User: The target is an antibiotic biosynthesis monooxygenase family protein from an unclassified Pseudomonas.

Target sequence: MPITAINTVAIHGIPGQAAPLHARLQQLLEVLLRHSGCATYGLIRSHEDDNTWIMTGYWYSAASLIEHLNMPCLGALFELTADRLATGLRFATYRIADSASS

Starting binder: MRKVDVEIQFDVFFPKDKNGREVAVVIAKVRVRDDNGNERVYRFTFYNVDDPKRIQKIFQAIYNFFFFRYFNQ

Folding the sequences together gives this model.
């Protein structure tokens, strides 16, 4: 099955909170990897900014990515801001260049 | 059918009001770029939104308005 869609979430962490933030994101990552439409999902830390974390999901279809962005488990990301572990979230989605399938 | 790239920046701030109490402010910046390279930026500001569930609903409403239309057609 080819990957057709990609999403990213950048999490702008509060300085000094890296350990609890990492733990929360890893827990979320394990849930996200169980989605059948997800080929893989990764978590990395920004090379340029120690307080920025980047999650990247790779999806077999645009429909699966849309389901992901409406999943209740993404609430864990918004809890990070309420818990003062992060100040911002940046969501982006991308199509793979070959979009001949419909 | 037009192809559009969409990005959402979602920032949560806790400024203090006149009485020194923290007030949650959510700013969503939406960037839309079409196949011709034209770009539009939309900015939404929400005040007194401190419940994570409400913040998630705001995100989903914005996302569904901009992303769902382009990924489901």
């Amino acid at each position: 099955m080819p990957i057709t869609a990609i999403n990213t979430v950048a999490i702008h962490g509060i300085p000094g909170q890296a350990a609890p933030l990492h733990a929360r994101l890893q827990q979320l990552l394990e849930v996200l990897l169980r989605h059948s439409g997800c080929a893989t999902y990764g978590l990395i830390r920004s090379h340029e900014d120690d307080n920025t974390w980047i999650m990247t999901g790779y999806w077999y279809s645009a429909a699966s990515l849309i389901e992901h962005l409406n999943m209740p488990c993404l609430g864990a990301l918004f809890e990070l801001t309420a818990d003062r572990l992060a100040t911002g979230l940046r969501f982006a989605t991308y199509r793979i260049a070959d979009s001949a399938s419909s | 059918m037009r192809k559009v790239d969409v990005e959402i920046q979602f920032d949560v701030f806790f400024p203090k009001d006149k009485n020194g109490r923290e007030v949650a402010v959510v700013i969503a910046k939406v960037r839309v770029r079409d196949d011709n390279g034209n770009e539009r930026v939309y900015r939404f500001t929400f005040y007194n939104v401190d419940d994570p569930k409400r913040i998630q609903k705001i995100f989903q409403a914005i996302y569904n308005f901009f992303f769902f239309r382009y990924f489901n057609q």

Model: Every structure and effect described here comes from computed prediction, not measurement.

User: The first round changes the binder's F to A at position 10, Y to R at 63, F to I at 67 and F to L at 68. These rings touch target F91, L69, T93 and I66, respectively. Is predicted binding lost?

Model: Yes, it declines sharply, and no reliable pose emerges. Removing four rings probably strips too much hydrophobic surface.

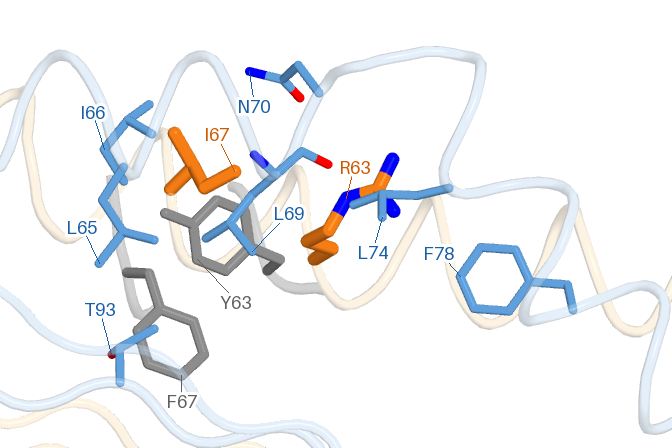
Y to R at 63 and F to I at 67 near target I66, L69 and T93, with old side chains gray, new ones orange and the target blue. Only one of the repeated predictions is pictured each time, with dashes for its possible hydrogen bonds; some don't hold up in repeat predictions, and the text doesn't count them.

User: Next come E to A at position 7, D to E at 11, and F to Y at 68 and 71. E7 pairs with target R90, D11 grazes target T87, and the rings touch target I66 and A62. Is this expected to raise or lower affinity?

Model: Neither, so the parent sequence stays. Binder E11 takes over the salt bridge, possibly compensating for A7. Y68 keeps its contact, while Y71 has no steady partner.

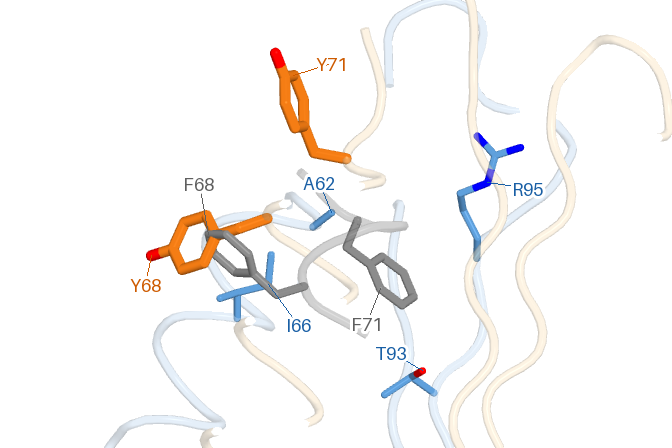
F to Y at 68 and 71 near target A62 and I66.

User: Take F to Y at positions 14 and 67, Q to D at 60 and Y to A at 63. The originals touch target T81 and R84, T93, N70, and L69, respectively. Does the modelled binder attach better?

Model: No, about as before. Binder Y14 hydrogen-bonds to target T81 and Y67 reaches target L69, perhaps offsetting contacts that fade at 60 and 63.

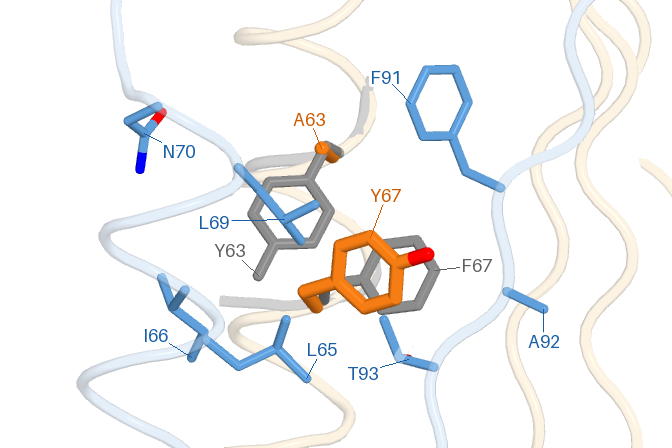
F to Y at 67 and Y to A at 63 near target L69 and T93.

User: How do predictions rate F to I at position 14, D to N at 35, F to V at 59 and F to L at 71? F14 meets target T81 and R84, D35 skims target R95, F59 meets target F78 and F91, and F71 target A62.

Model: The variant fares worse, with no dependable pose. Lost aromatic bulk is a plausible cause, though no replacement is isolated.

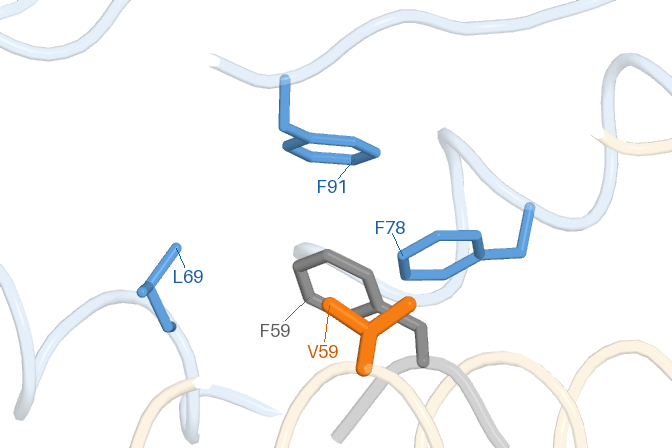
F to V at 59 near target L69, F78 and F91.

User: Is predicted binding lost with E to L at position 22 and F to W at 68? E22 pairs with target R84, and F68 rests on target I66.

Model: No, it's preserved. The salt bridge goes and W68 only brushes its partner, so both contacts seem dispensable, although new backbone bonds along the binder's first strand may compensate.

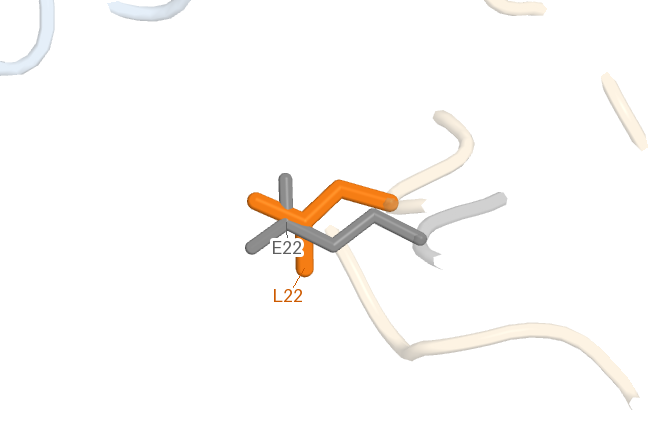
E to L at 22, old binder overlaid on the new pose, with no target residue near enough to draw.

User: Is F to W at position 14, with F to Y at 67, expected to enhance or reduce affinity? F14 lies against target T81 and R84, and F67 against target T93.

Model: Enhance it, and this becomes the parent sequence. Binder W14 leans on target R84, while Y67 moves to target I66. The broad indole may suit arginine's flat end, but either replacement could be responsible.

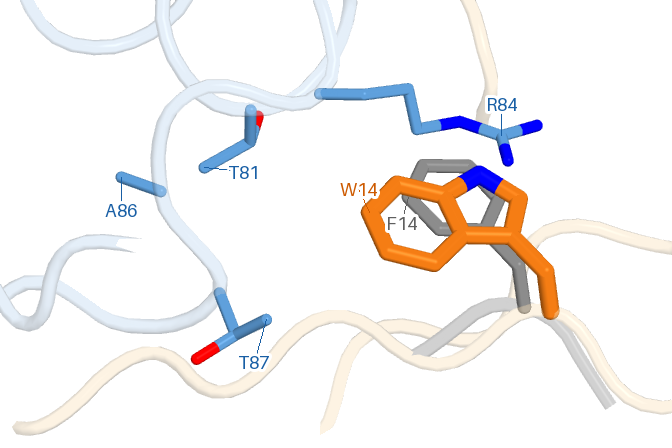
F to W at 14 near target T81 and R84.

User: Binder P52, in the helix, touches target F78, E79 and A82. Does P to A at position 52 improve modelled attachment?

Model: No, it attaches far less well. A52 has no steady contact, and bonds to target M71, T93 and R95 vanish elsewhere. Proline may help seat the helix in this sequence.

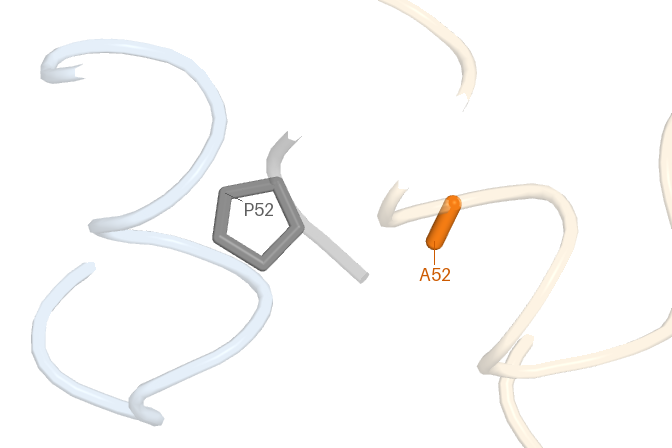
P to A at 52, old binder overlaid on the new pose, with no target residue near enough to draw.

User: What is predicted for M to V at position 1, R to V at 2, D to M at 5 and Q to F at 56? M1 and R2 lie by target Y94, D5 pairs with target R95, and Q56 hydrogen-bonds to the backbone of target M71 and P72.

Model: It fares about equally. Binder V2 and M5 meet target Y94, and F56 spreads from target M71 to F78. Hydrophobic contact apparently balances lost polar bonds.

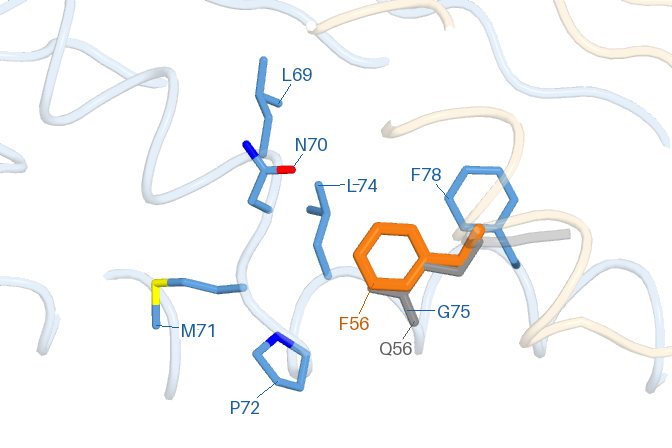
Q to F at 56 near target M71, P72, L74, G75 and F78.

User: Is predicted binding lost with I to V at position 8 and P to K at 52? I8 bonds to target F91 through its backbone, and P52 touches target F78, E79 and A82.

Model: Yes, it declines. V8 keeps its bond, but K52 retains only target A82. The long, charged lysine may fit this patch poorly.

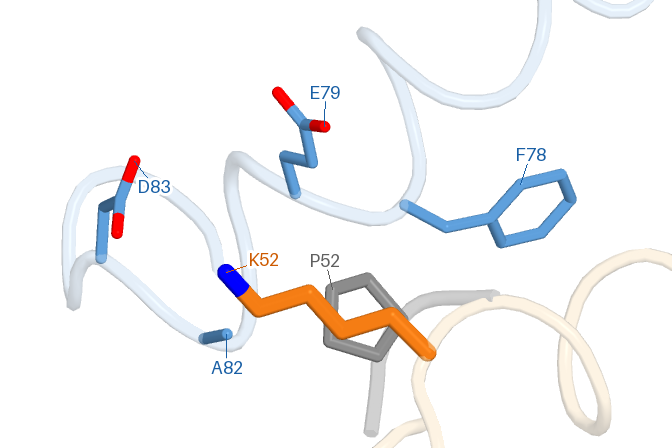
P to K at 52 near target F78, E79 and A82.

User: Consider E to G at position 7, Q to E at 9, Q to V at 56 and N to M at 64. E7 and Q9 touch target R90, Q56 bonds to target M71 and P72, and N64 to target N70. Is higher or lower affinity expected?

Model: Much lower. The pose shifts, three backbone bonds between strands disappear, and V56 and M64 make only nonpolar contacts. Flexible glycine may loosen the binder's strand.

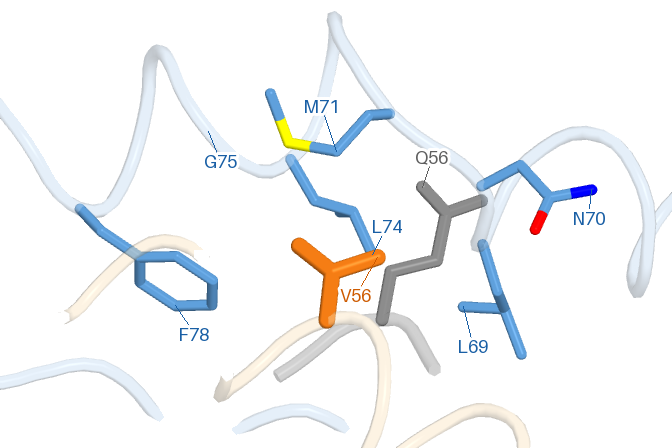
Q to V at 56 near target L74 and F78, old binder overlaid on the new pose.

User: Does E to R at position 7 alone improve modelled attachment? E7 touches target A92 and pairs with target R90.

Model: No, it attaches less well. R7 meets target Y94 instead, and binder D5 and D35 lose their salt bridges to target R95. Positive charge probably suits this arginine-bearing strand poorly.

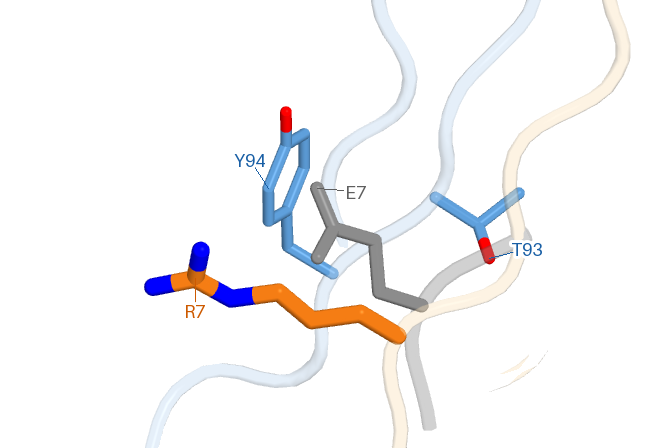
E to R at 7 near target T93 and Y94, old binder overlaid on the new pose.

User: How do predictions rate E to S at position 7 with E to D at 22? These glutamates pair with target R90 and R84.

Model: The variant fares worse. Neither shorter residue holds a contact. Each bridge was expendable earlier, so losing both, without binder E11 to compensate, may be the problem.

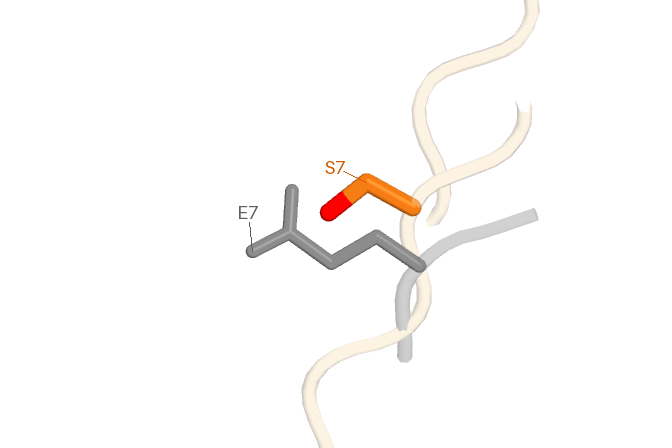
E to S at 7, old binder overlaid on the new pose, with no target residue near enough to draw.

User: Is predicted binding lost with M to V at position 1, D to W at 5, Q to M at 56 and Q to W at 60? M1 touches target Y94, D5 pairs with target R95, and the glutamines bond to the target backbone from N70 to P72.

Model: Yes, it declines. V1 and W5 contribute little contact, and M56 loses its hydrogen bonds, although W60 bonds to target L69. The new bulk seemingly fails to repay those losses.

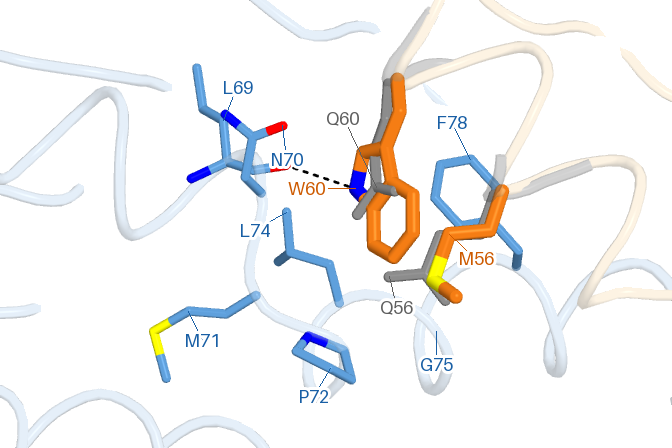
Q to M at 56 and Q to W at 60 near target L69, N70 and F78.

User: Take D to M at position 5, Q to T at 9, F to L at 10 and Y to F at 63. The originals touch target R95, R90, F91, and L69 and T93, respectively. Is affinity expected to rise or fall?

Model: To rise, and all four enter the parent sequence. M5 meets target Y94, T9 keeps target R90, L10 reaches target F78, and F63 adds target I66. A closer hydrophobic fit is plausible, though the credit cannot be divided.

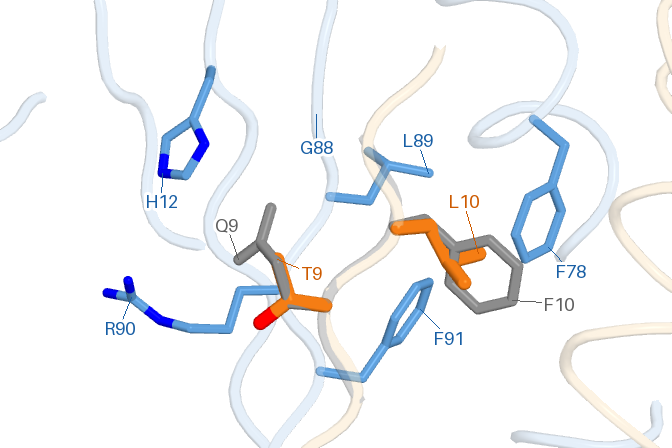
F to L at 10 and Q to T at 9 near target F78, L89, R90 and F91.

User: Binder V25, on the second strand, has no lasting target contact. Does V to D at position 25 improve modelled attachment?

Model: No, it is about as before, probably because D25 also stays off the interface. Binder W14 shifts from target R84 toward A82.

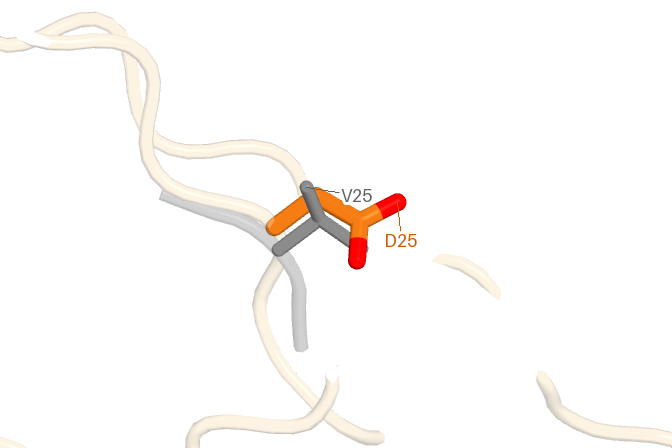
V to D at 25, with no target residue near enough to draw.

User: What is predicted for R to E at position 2, W to I at 14, D to N at 50 and F to M at 59? R2 and D50 lack steady partners, W14 touches target T81 and R84, and F59 target L69, F78 and F91.

Model: It fares far worse. I14 merely grazes target T81, and M59 keeps only target F78. Both rounds removing the rings at 14 and 59 lose ground, suggesting that at least one matters.

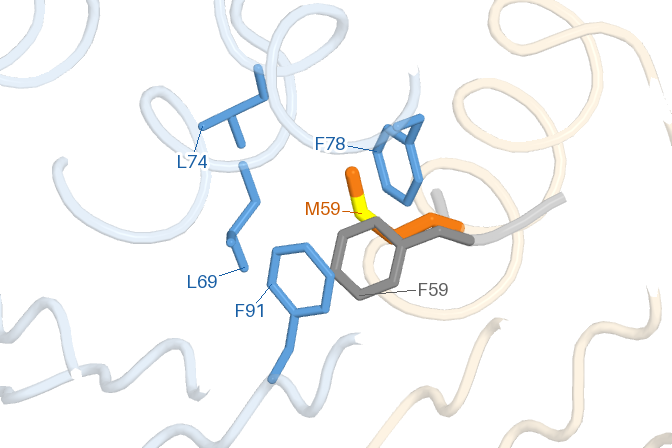
F to M at 59 near target L69, F78 and F91.

User: Is predicted binding lost with V to I at position 12? V12 rests on target T81 and bonds to the backbone of target T87.

Model: No, it's gained, giving a new parent sequence. I12 keeps both contacts, while binder W14 leaves target R84, hydrogen-bonds to target T81 and touches A82. The extra carbon may fill space while preserving the branching that strands favor.

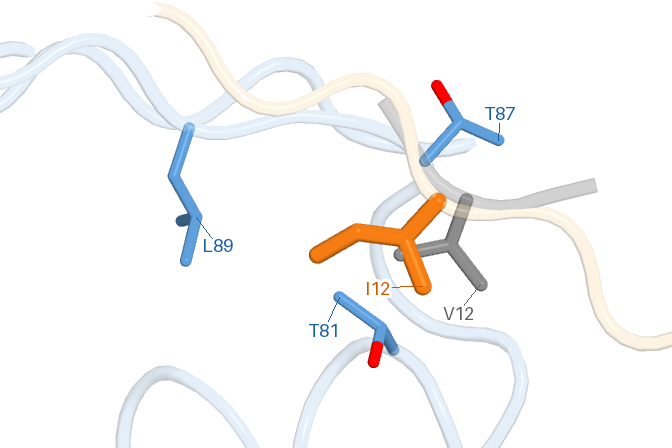
V to I at 12 near target T81, T87 and L89.

User: In this parent sequence, is P to A at position 52 expected to enhance or reduce affinity? P52 still touches target F78, E79 and A82.

Model: Reduce it greatly. A52 keeps only target F78, and binder W14 loses its bonds to target T81. The smaller side chain may unsettle this end of the interface.

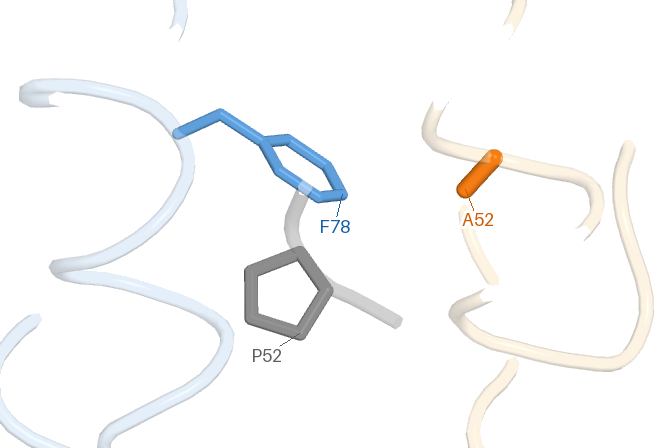
P to A at 52 near target F78, old binder overlaid on the new pose.

User: Combine V to I at position 6, P to S at 15, D to N at 17 and P to A at 52. V6 bonds to the backbone of target T93, P15 and D17 lack steady partners, and P52 touches its usual patch. Does the modelled binder attach better?

Model: Yes, and all four are kept. I6 retains the backbone bond, A52 touches target F78 and E79, and S15 and N17 stay off the interface. Alanine alone is strongly unfavorable, so its companions apparently compensate, but the contacts don't show how.

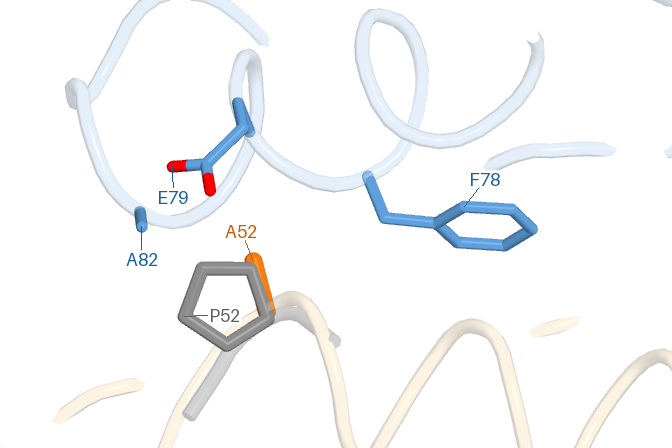
P to A at 52 near target F78, E79 and A82.

User: Which design is best overall, and what does this target want?

Model: That last one, predicted to bind far better than the start, with a confidently modelled interface: MRKVMIEITLDIFWSKNKNGREVAVVIAKVRVRDDNGNERVYRFTFYNVDDAKRIQKIFQAIFNFFYFRYFNQ

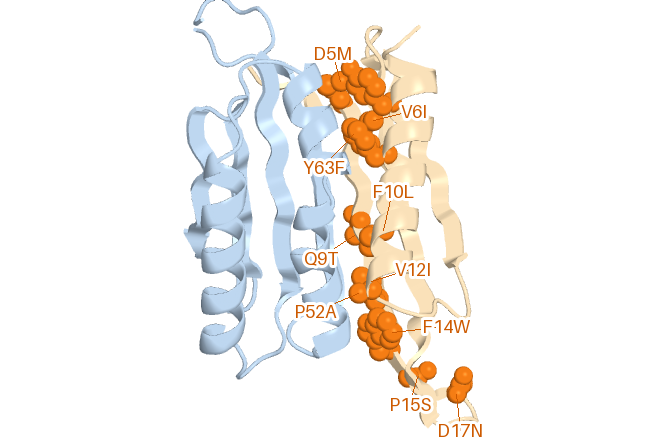
The final complex, target pale blue and binder pale orange, with changed side chains as orange spheres.

The predictions favor a binder strand whose positions 6, 8, 10 and 12 make backbone bonds to target T93, F91, L89 and T87. They favor isoleucine at 12 and a large aromatic at 14, both against target T81, and an acid facing target R90.

Binder L10, I55, F59 and F63 supply hydrophobic cover for target I66, L69, F78 and F91, with Y67 alongside. Amides at 56, 60 and 64 hydrogen-bond to the target from L69 to P72, though some tolerate replacement.

The predictions argue against arginine at 7, dropping the salt bridges at 7 and 22 together, and stripping several rings at once. At 52 they favor keeping proline, unless alanine comes with the replacements at 6, 15 and 17.